# Reading an antibody interface on an iron-sulfur protein, one mutation at a time

The target is a (2Fe-2S)-binding protein from an Omnitrophica bacterium, and the stretch used here may be only one domain of it. Proteins of this kind hold a small iron-sulfur cluster and commonly take part in electron transfer. The binder is an antibody Fv, a heavy and a light variable domain, with each chain numbered sequentially from its first residue.

Target sequence: MIDVVFDPWDLTGKGEEGDSLLEIALEHGIPLQHACGGDAVCSTCAVRVIKGEVALSDMEDLEEETLDKLLPDRTANTRLACQTRIVLESRATLVRVISLEEQRLPSA

Starting binder: VH: EVQLVESGGGLIQPGGSLRLSCAASGFTISGIAMSWVRQAPGKGLEWVSVINGVDQTYYADSVKGRFTISRDNSKNTLYLQMSSLRAEDTAVYYCARKRRSSFDYWGQGTMVTVSS VL: DIQMTQSPFTLSASVGDRVTITCRASQSIGFFLNWYQQKPGKAPKLLIYAADILHSGVPSRFSGSESGTDFTLTISSLQPEDFATYYCQQTGDRPFTFGQGTKVEIK

The site on the target is mostly strand, with a few loop residues. It mixes nonpolar residues (V5, P8, L11, I50, A92, L94) with acids (D7, D10) and bases (K51, R91, R96). In the starting design, the heavy chain covers the stretch from D7 to L11, while the light chain sits over K51 and the strand from A92 to L94.

Every structure and every verdict on binding below is computed; nothing here has been measured. Each mutant is compared with the parent sequence, meaning the best design so far.

## Heavy A33L

Would swapping the parent sequence for the heavy-chain A33L mutant improve our hit against the target? No, it's a large predicted setback. In the parent, A33 in CDR-H1 rests against target D10. With leucine, the model no longer settles on a trustworthy pose, so the new contacts can't be read. Leucine is bulkier than alanine, and there may be no room for it here. Alanine stays.

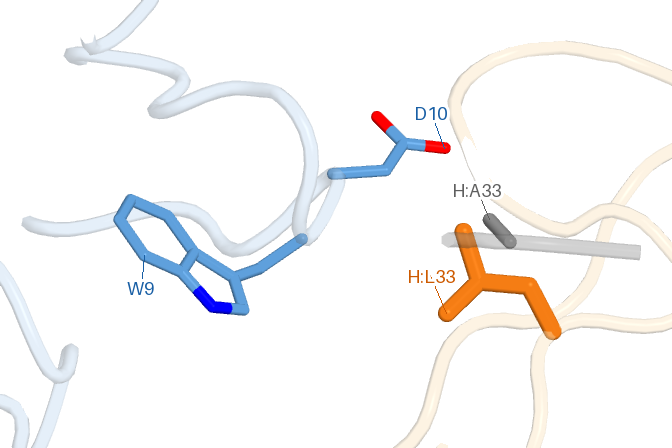
Heavy A33L beside target W9 and D10, with the old side chain in gray, the new one in orange and the target's residues in blue. Dashes in these pictures mark polar contacts in a single prediction; the description keeps to bonds found in a majority of the models.

## Light A50Q

True or false: compared with the parent sequence, light-chain A50Q changes binding to the target very little. False; predicted binding deteriorates sharply. A50, in CDR-L2, makes a hydrogen bond to target K51 through its backbone. The mutant yields no reliable pose, so the fate of that bond is unknown. Glutamine's longer, polar side chain may be hard to accommodate. The parent keeps A50.

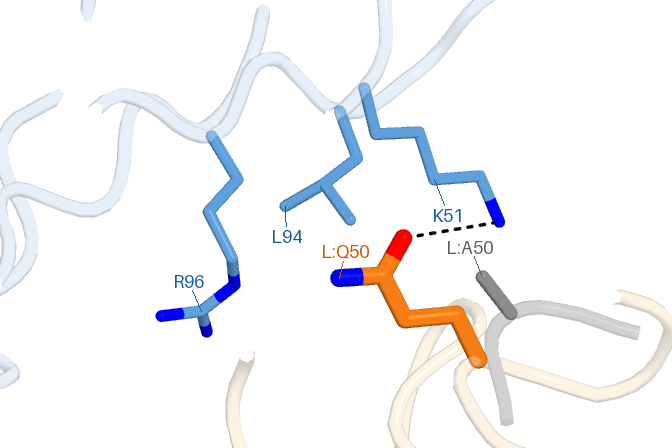
Light A50Q near target K51, L94 and R96.

## Light F32G

If the light chain carried F32G, would binding to the target suffer? Yes, and by a wide margin in the predictions. F32 in CDR-L1 lies against target V5 and A92, both nonpolar. Glycine has no side chain to offer them, which probably explains much of the loss, though the mutant's pose is too uncertain to confirm it. F32 remains.

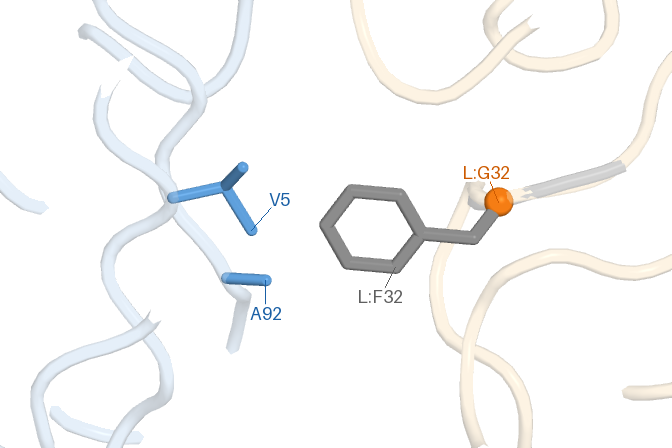
Light F32G near target V5 and A92, with the mutant laid onto the parent's pose.

## Heavy K98R

How does the heavy-chain K98R mutant stack up against the parent sequence on binding? Behind it, by a plain margin, according to the model. K98 in CDR-H3 touches target D10 and forms a salt bridge with it. R98 does both as well, as might be expected when one positive charge replaces another. The listed contacts therefore don't explain the drop. Lysine stays in place.

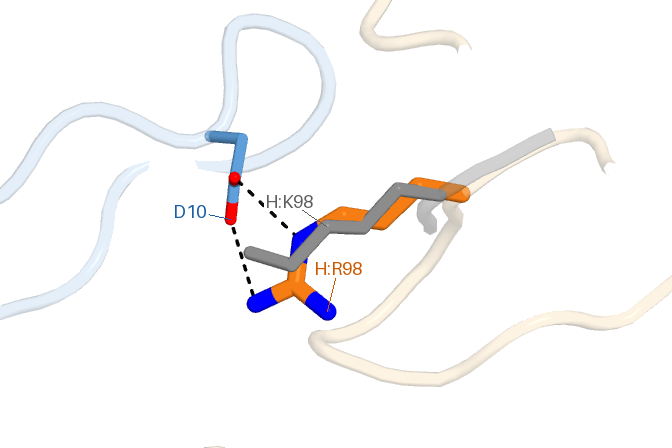
Heavy K98R facing target D10.

## Light D52Y

Would swapping the parent sequence for the light-chain D52Y mutant improve our hit against the target? No, the predictions show a severe setback. D52 in CDR-L2 forms a salt bridge with target K51. Tyrosine has no negative charge with which to replace it, a likely part of the problem. The mutant's own arrangement is unresolved, so D52 is kept and the rest is left open.

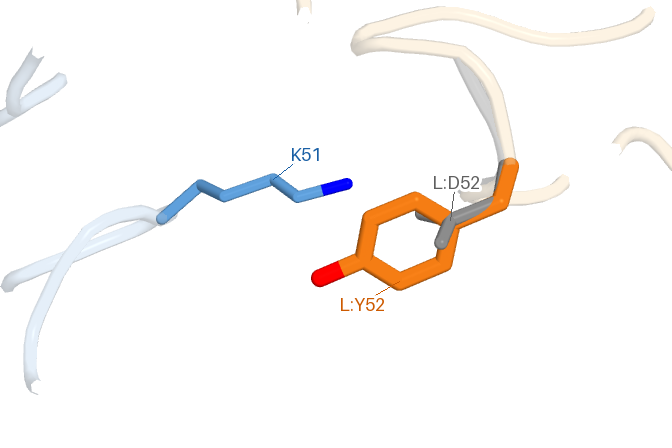
Light D52Y near target K51, with the mutant laid onto the parent's pose.

## Light F32Y

True or false: compared with the parent sequence, light-chain F32Y changes binding to the target very little. False; binding is predicted to deteriorate greatly. This mutation keeps an aromatic ring and adds a hydroxyl group. The parent's F32 sits against nonpolar V5 and A92 on the target, so the added polarity may be unwelcome there. No dependable pose emerges to test that idea, and phenylalanine stays.

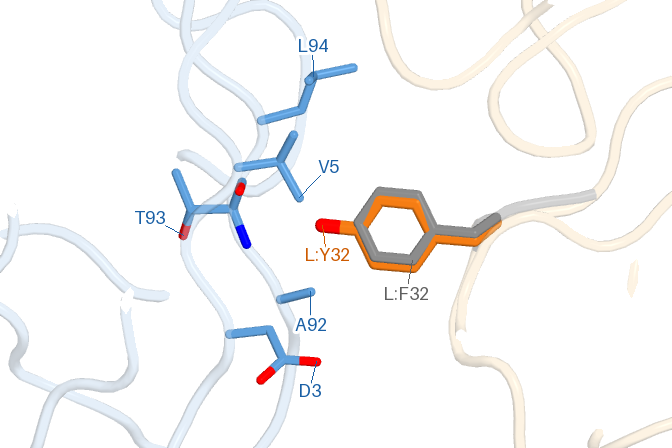
Light F32Y near target D3, V5, A92, T93 and L94, with the mutant laid onto the parent's pose.

## Heavy Q56F

If the heavy chain carried Q56F, would binding to the target suffer? Yes, the expected loss is large. Q56 in CDR-H2 makes only slight contact with target L11. A phenylalanine might look like a better partner for a leucine, but the model finds no convincing pose for the mutant. The larger ring may simply not fit, and Q56 is retained.

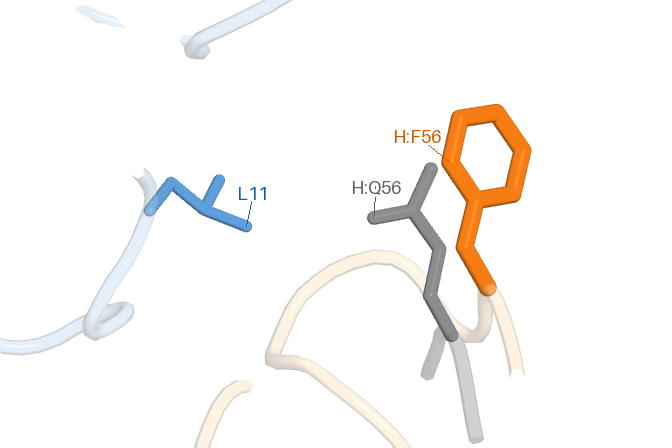
Heavy Q56F near target L11.

## Heavy K98L

How does the heavy-chain K98L mutant stack up against the parent sequence on binding? Ahead of it, with a plain predicted gain. L98 gives up the salt bridge to target D10 but still lies against that residue. Elsewhere, the backbone of heavy A33 gains a hydrogen bond with the backbone of target P8, and heavy R99 now packs against D7 and P8. These new contacts may outweigh the lost charge pair. L98 is carried forward into the parent sequence.

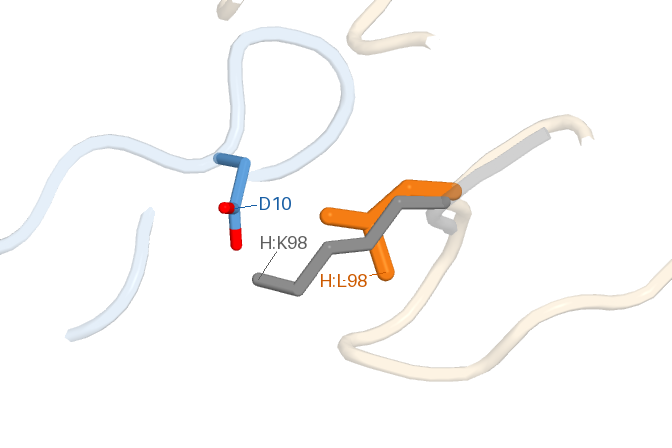
Heavy K98L beside target D10.

## Heavy R99W

Would swapping the parent sequence for the heavy-chain R99W mutant improve our hit against the target? No, it's a steep predicted setback. In the parent, R99 in CDR-H3 packs on target D7 and P8 and forms a salt bridge with D7, despite having the like-charged R96 nearby. W99 holds no lasting contact with the target, and the whole pose shifts. Tryptophan's lack of charge, which leaves D7 without its partner, is a reasonable suspect. R99 stays.

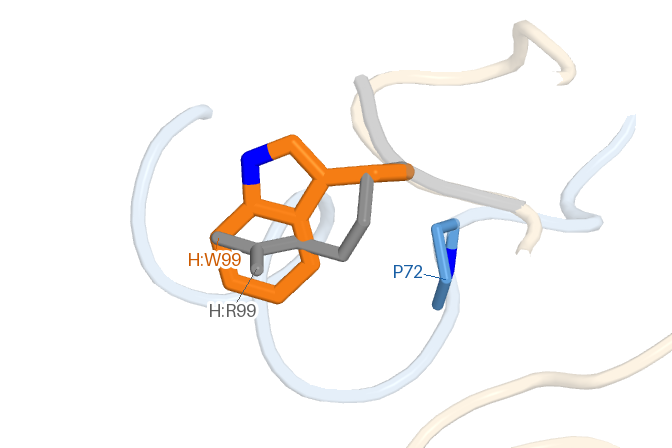
Heavy R99W with target P72, the parent binder laid onto the mutant's pose.

## Light F32W

True or false: compared with the parent sequence, light-chain F32W changes binding to the target very little. False; predicted binding deteriorates markedly. Yet W32 still packs on target V5 and A92, and it adds L94. On contacts alone this looks like a gain, so they don't account for the result. Tryptophan's extra size may carry a cost that the contacts don't show. The parent keeps F32.

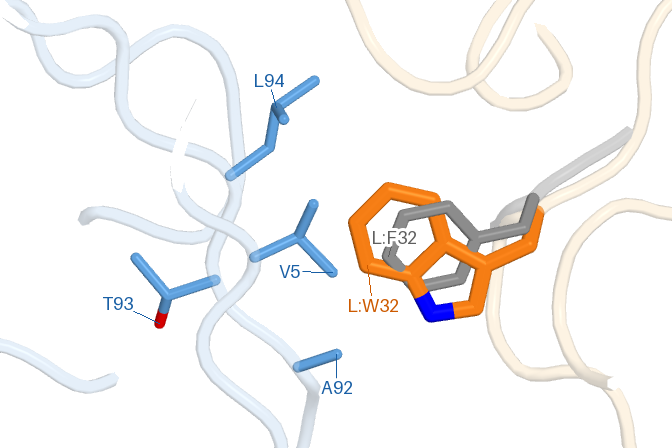
Light F32W among target V5, A92, T93 and L94.

## Light A50E

If the light chain carried A50E, would binding to the target suffer? Yes, heavily, in the model's view. A negative charge near target K51 sounds attractive on paper, but no firm pose appears, so there is no evidence that the two ever pair. Like glutamine at this position, glutamate is much larger than alanine, and size may be the shared difficulty. A50, with its backbone hydrogen bond to K51, remains.

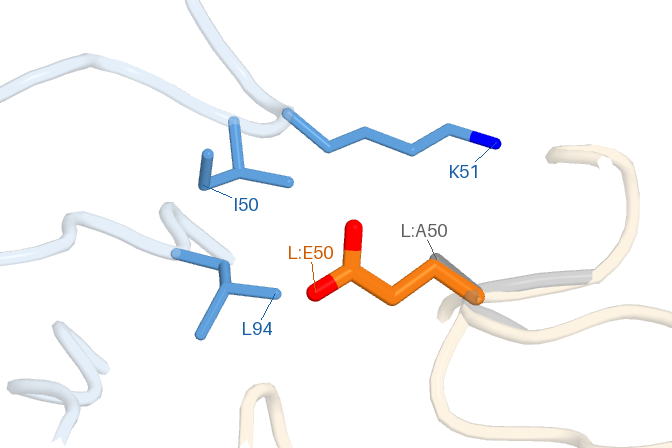
Light A50E near target I50, K51 and L94, with the mutant laid onto the parent's pose.

## Heavy R100E

How does the heavy-chain R100E mutant stack up against the parent sequence on binding? Ahead of it, by a plain predicted margin. R100 in CDR-H3 bonds to target D7 through its backbone, but its positive charge lies close to that of target R96. E100 keeps the backbone bond, forms a salt bridge with R96, and packs on D7, I50 and R96. Turning a like-charge clash into an attraction probably helps, even though E100 now sits near the acidic D7. E100 joins L98 in the parent sequence.

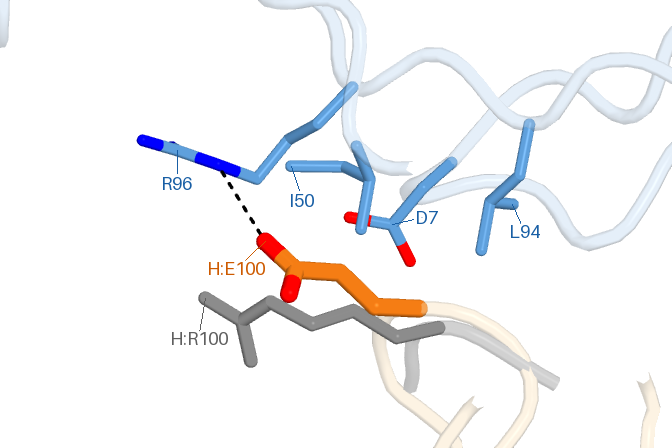
Heavy R100E near target D7, I50, L94 and R96.

## Heavy R99P

Would swapping the parent sequence for the heavy-chain R99P mutant improve our hit against the target? No, a large setback is predicted. P99 only grazes target D7, P8 and R96, and the salt bridge to D7 is gone, as it must be with an uncharged side chain. Heavy I32 picks up packing on P8, and heavy S101 gains hydrogen bonds to D7. Against that, heavy L98 loses its packing on D10 and E100 its backbone bond to D7. Arginine holds its place.

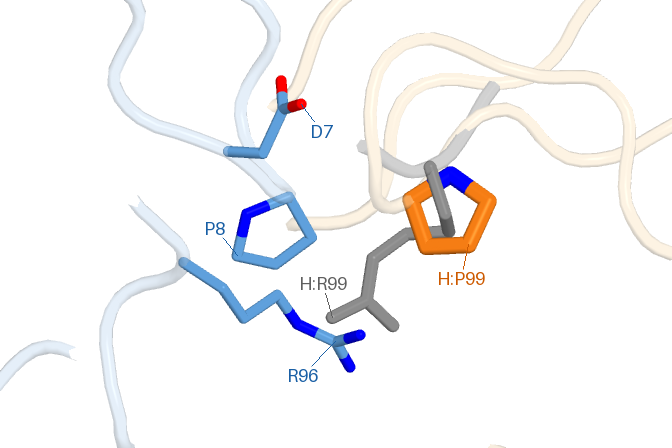
Heavy R99P near target D7, P8 and R96.

## Heavy G53L

True or false: compared with the parent sequence, heavy-chain G53L changes binding to the target very little. False; binding deteriorates badly in the predictions. G53 in CDR-H2 shares a backbone-to-backbone hydrogen bond with target W9. Leucine brings a sizeable side chain where glycine has none, and this may disturb the close approach. The mutant's pose is too unsure to show what happens to the bond, and G53 is kept.

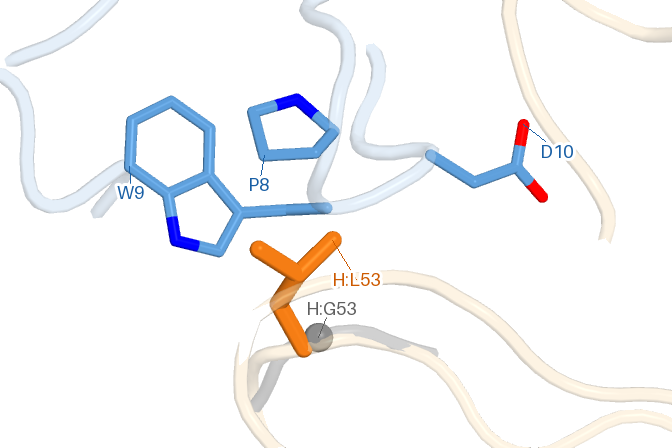
Heavy G53L near target P8, W9 and D10, with the mutant laid onto the parent's pose.

## Light F31L

If the light chain carried F31L, would binding to the target suffer? Yes, with a large predicted loss. F31 in CDR-L1 spreads over target K51, A92, T93 and L94, whereas L31 packs only on K51. Leucine is smaller and lacks the aromatic ring, which fits the reduced coverage. Light I53 gains packing on K51 and light E66 a salt bridge with R91, but light A50 loses its bond to K51 and heavy R99 its packing on D7. F31 stays.

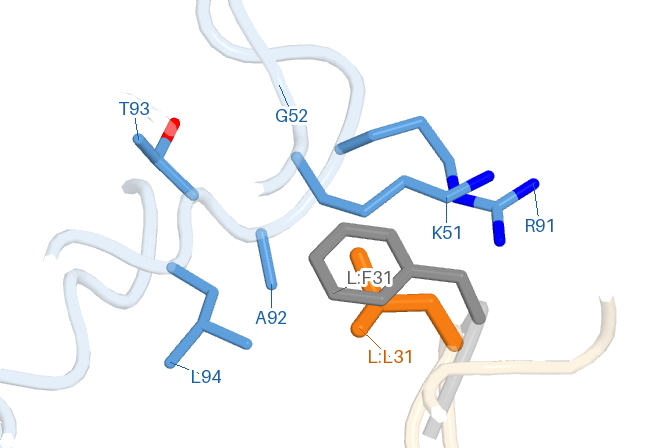
Light F31L over target K51, G52, R91, A92, T93 and L94.

## Heavy R99E

How does the heavy-chain R99E mutant stack up against the parent sequence on binding? Behind it, by a plain predicted margin. E99 forms a salt bridge with target R96, but it gives up the one with D7 and now sits near that acid with the same charge. Heavy E100 also loses its packing on D7 and R96. Light E66 gains a salt bridge with R91, apparently too little to compensate. The parent retains R99.

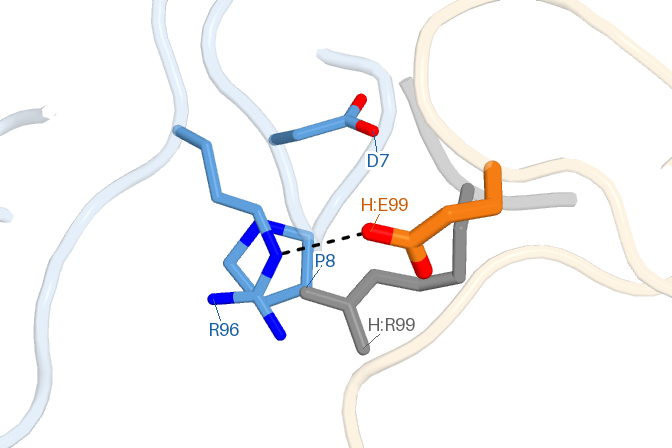
Heavy R99E near target D7, P8 and R96.

## Light I53Q

Would swapping the parent sequence for the light-chain I53Q mutant improve our hit against the target? No, it's another predicted setback, and a large one. I53 in CDR-L2 has only slight contact with target I50 and K51, and Q53 has no stable contact at all. The bigger change is on the other chain, where heavy E100 loses its salt bridge with R96 and its packing on D7 and R96. That fits the drop, but the contacts don't say how a light-chain mutation causes it. I53 remains.

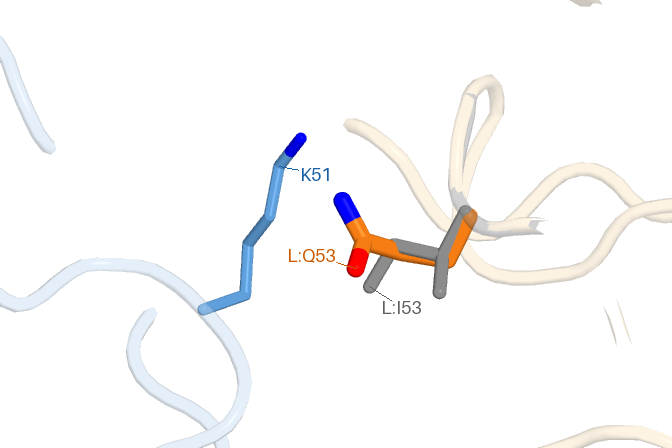
Light I53Q near target K51, with the parent binder laid onto the mutant's pose.

## Heavy L98P

True or false: compared with the parent sequence, heavy-chain L98P changes binding to the target very little. False; predicted binding deteriorates sharply. L98 packs on target D10, while P98 keeps no lasting contact and the pose moves. Heavy R99 loses its salt bridge with D7 and its packing on D7 and P8. Proline is nonpolar like leucine, but its ring makes the backbone more rigid, which may be what this loop can't absorb. L98 stays.

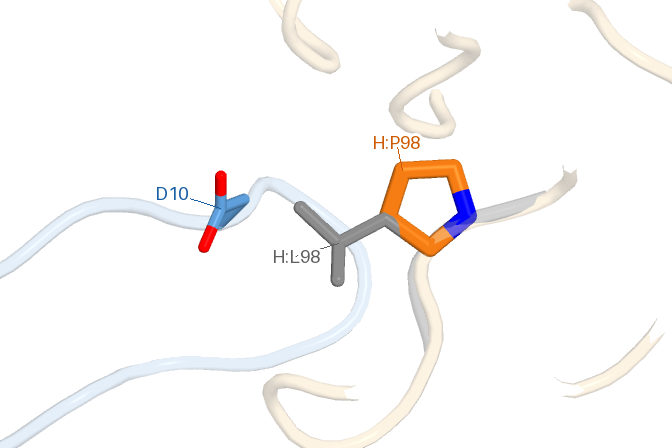
Heavy L98P near target D10.

## The best design and what this target wants

The best design overall carries K98L + R100E on the heavy chain, with the light chain unchanged. It is predicted to bind far better than the starting design, and its modelled interface is a confident one.

Final binder: VH: EVQLVESGGGLIQPGGSLRLSCAASGFTISGIAMSWVRQAPGKGLEWVSVINGVDQTYYADSVKGRFTISRDNSKNTLYLQMSSLRAEDTAVYYCARLRESSFDYWGQGTMVTVSS VL: DIQMTQSPFTLSASVGDRVTITCRASQSIGFFLNWYQQKPGKAPKLLIYAADILHSGVPSRFSGSESGTDFTLTISSLQPEDFATYYCQQTGDRPFTFGQGTKVEIK

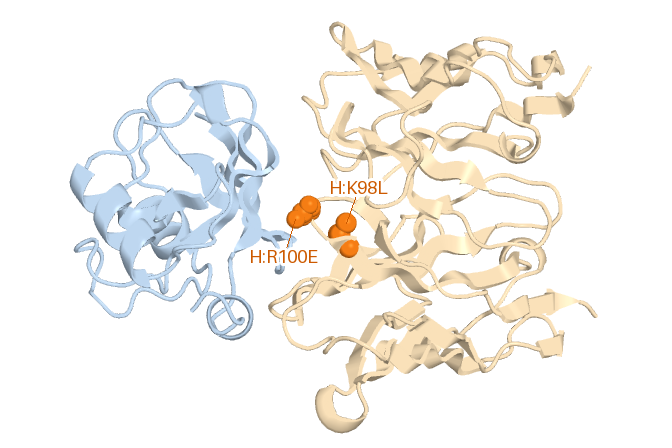
The whole final complex, with the target in pale blue, the binder in pale orange and the side chains that differ from the start as orange spheres.

The predictions favor a binder that matches charges closely along CDR-H3. Heavy position 99 wants a positive charge beside target D7: tryptophan, proline and glutamate all lose that salt bridge and all fall behind. Heavy position 100 favors a negative charge that can pair with target R96, with glutamate ahead of arginine. Heavy position 98, next to D10, favors leucine over lysine, so a salt bridge there seems dispensable. Arginine does no better than lysine, and proline is best avoided.

Where the binder comes close with its backbone, small residues look safest. Heavy A33 and G53 and light A50 each lose a confident pose when given the larger side chains tried here, and adding an acid at light position 50 to court K51 doesn't help. Heavy Q56 also looks like a poor place for a large aromatic.

On the light chain, the predictions favor phenylalanine at both 31 and 32, against the target's V5 and its A92 to L94 strand. At 31, leucine covers too little. At 32, glycine, tyrosine and tryptophan all do much worse, though for tryptophan the contacts don't reveal why. Light D52 is worth keeping as an acid facing K51, and light I53 as a nonpolar residue, with the caution that each rests on a single mutation.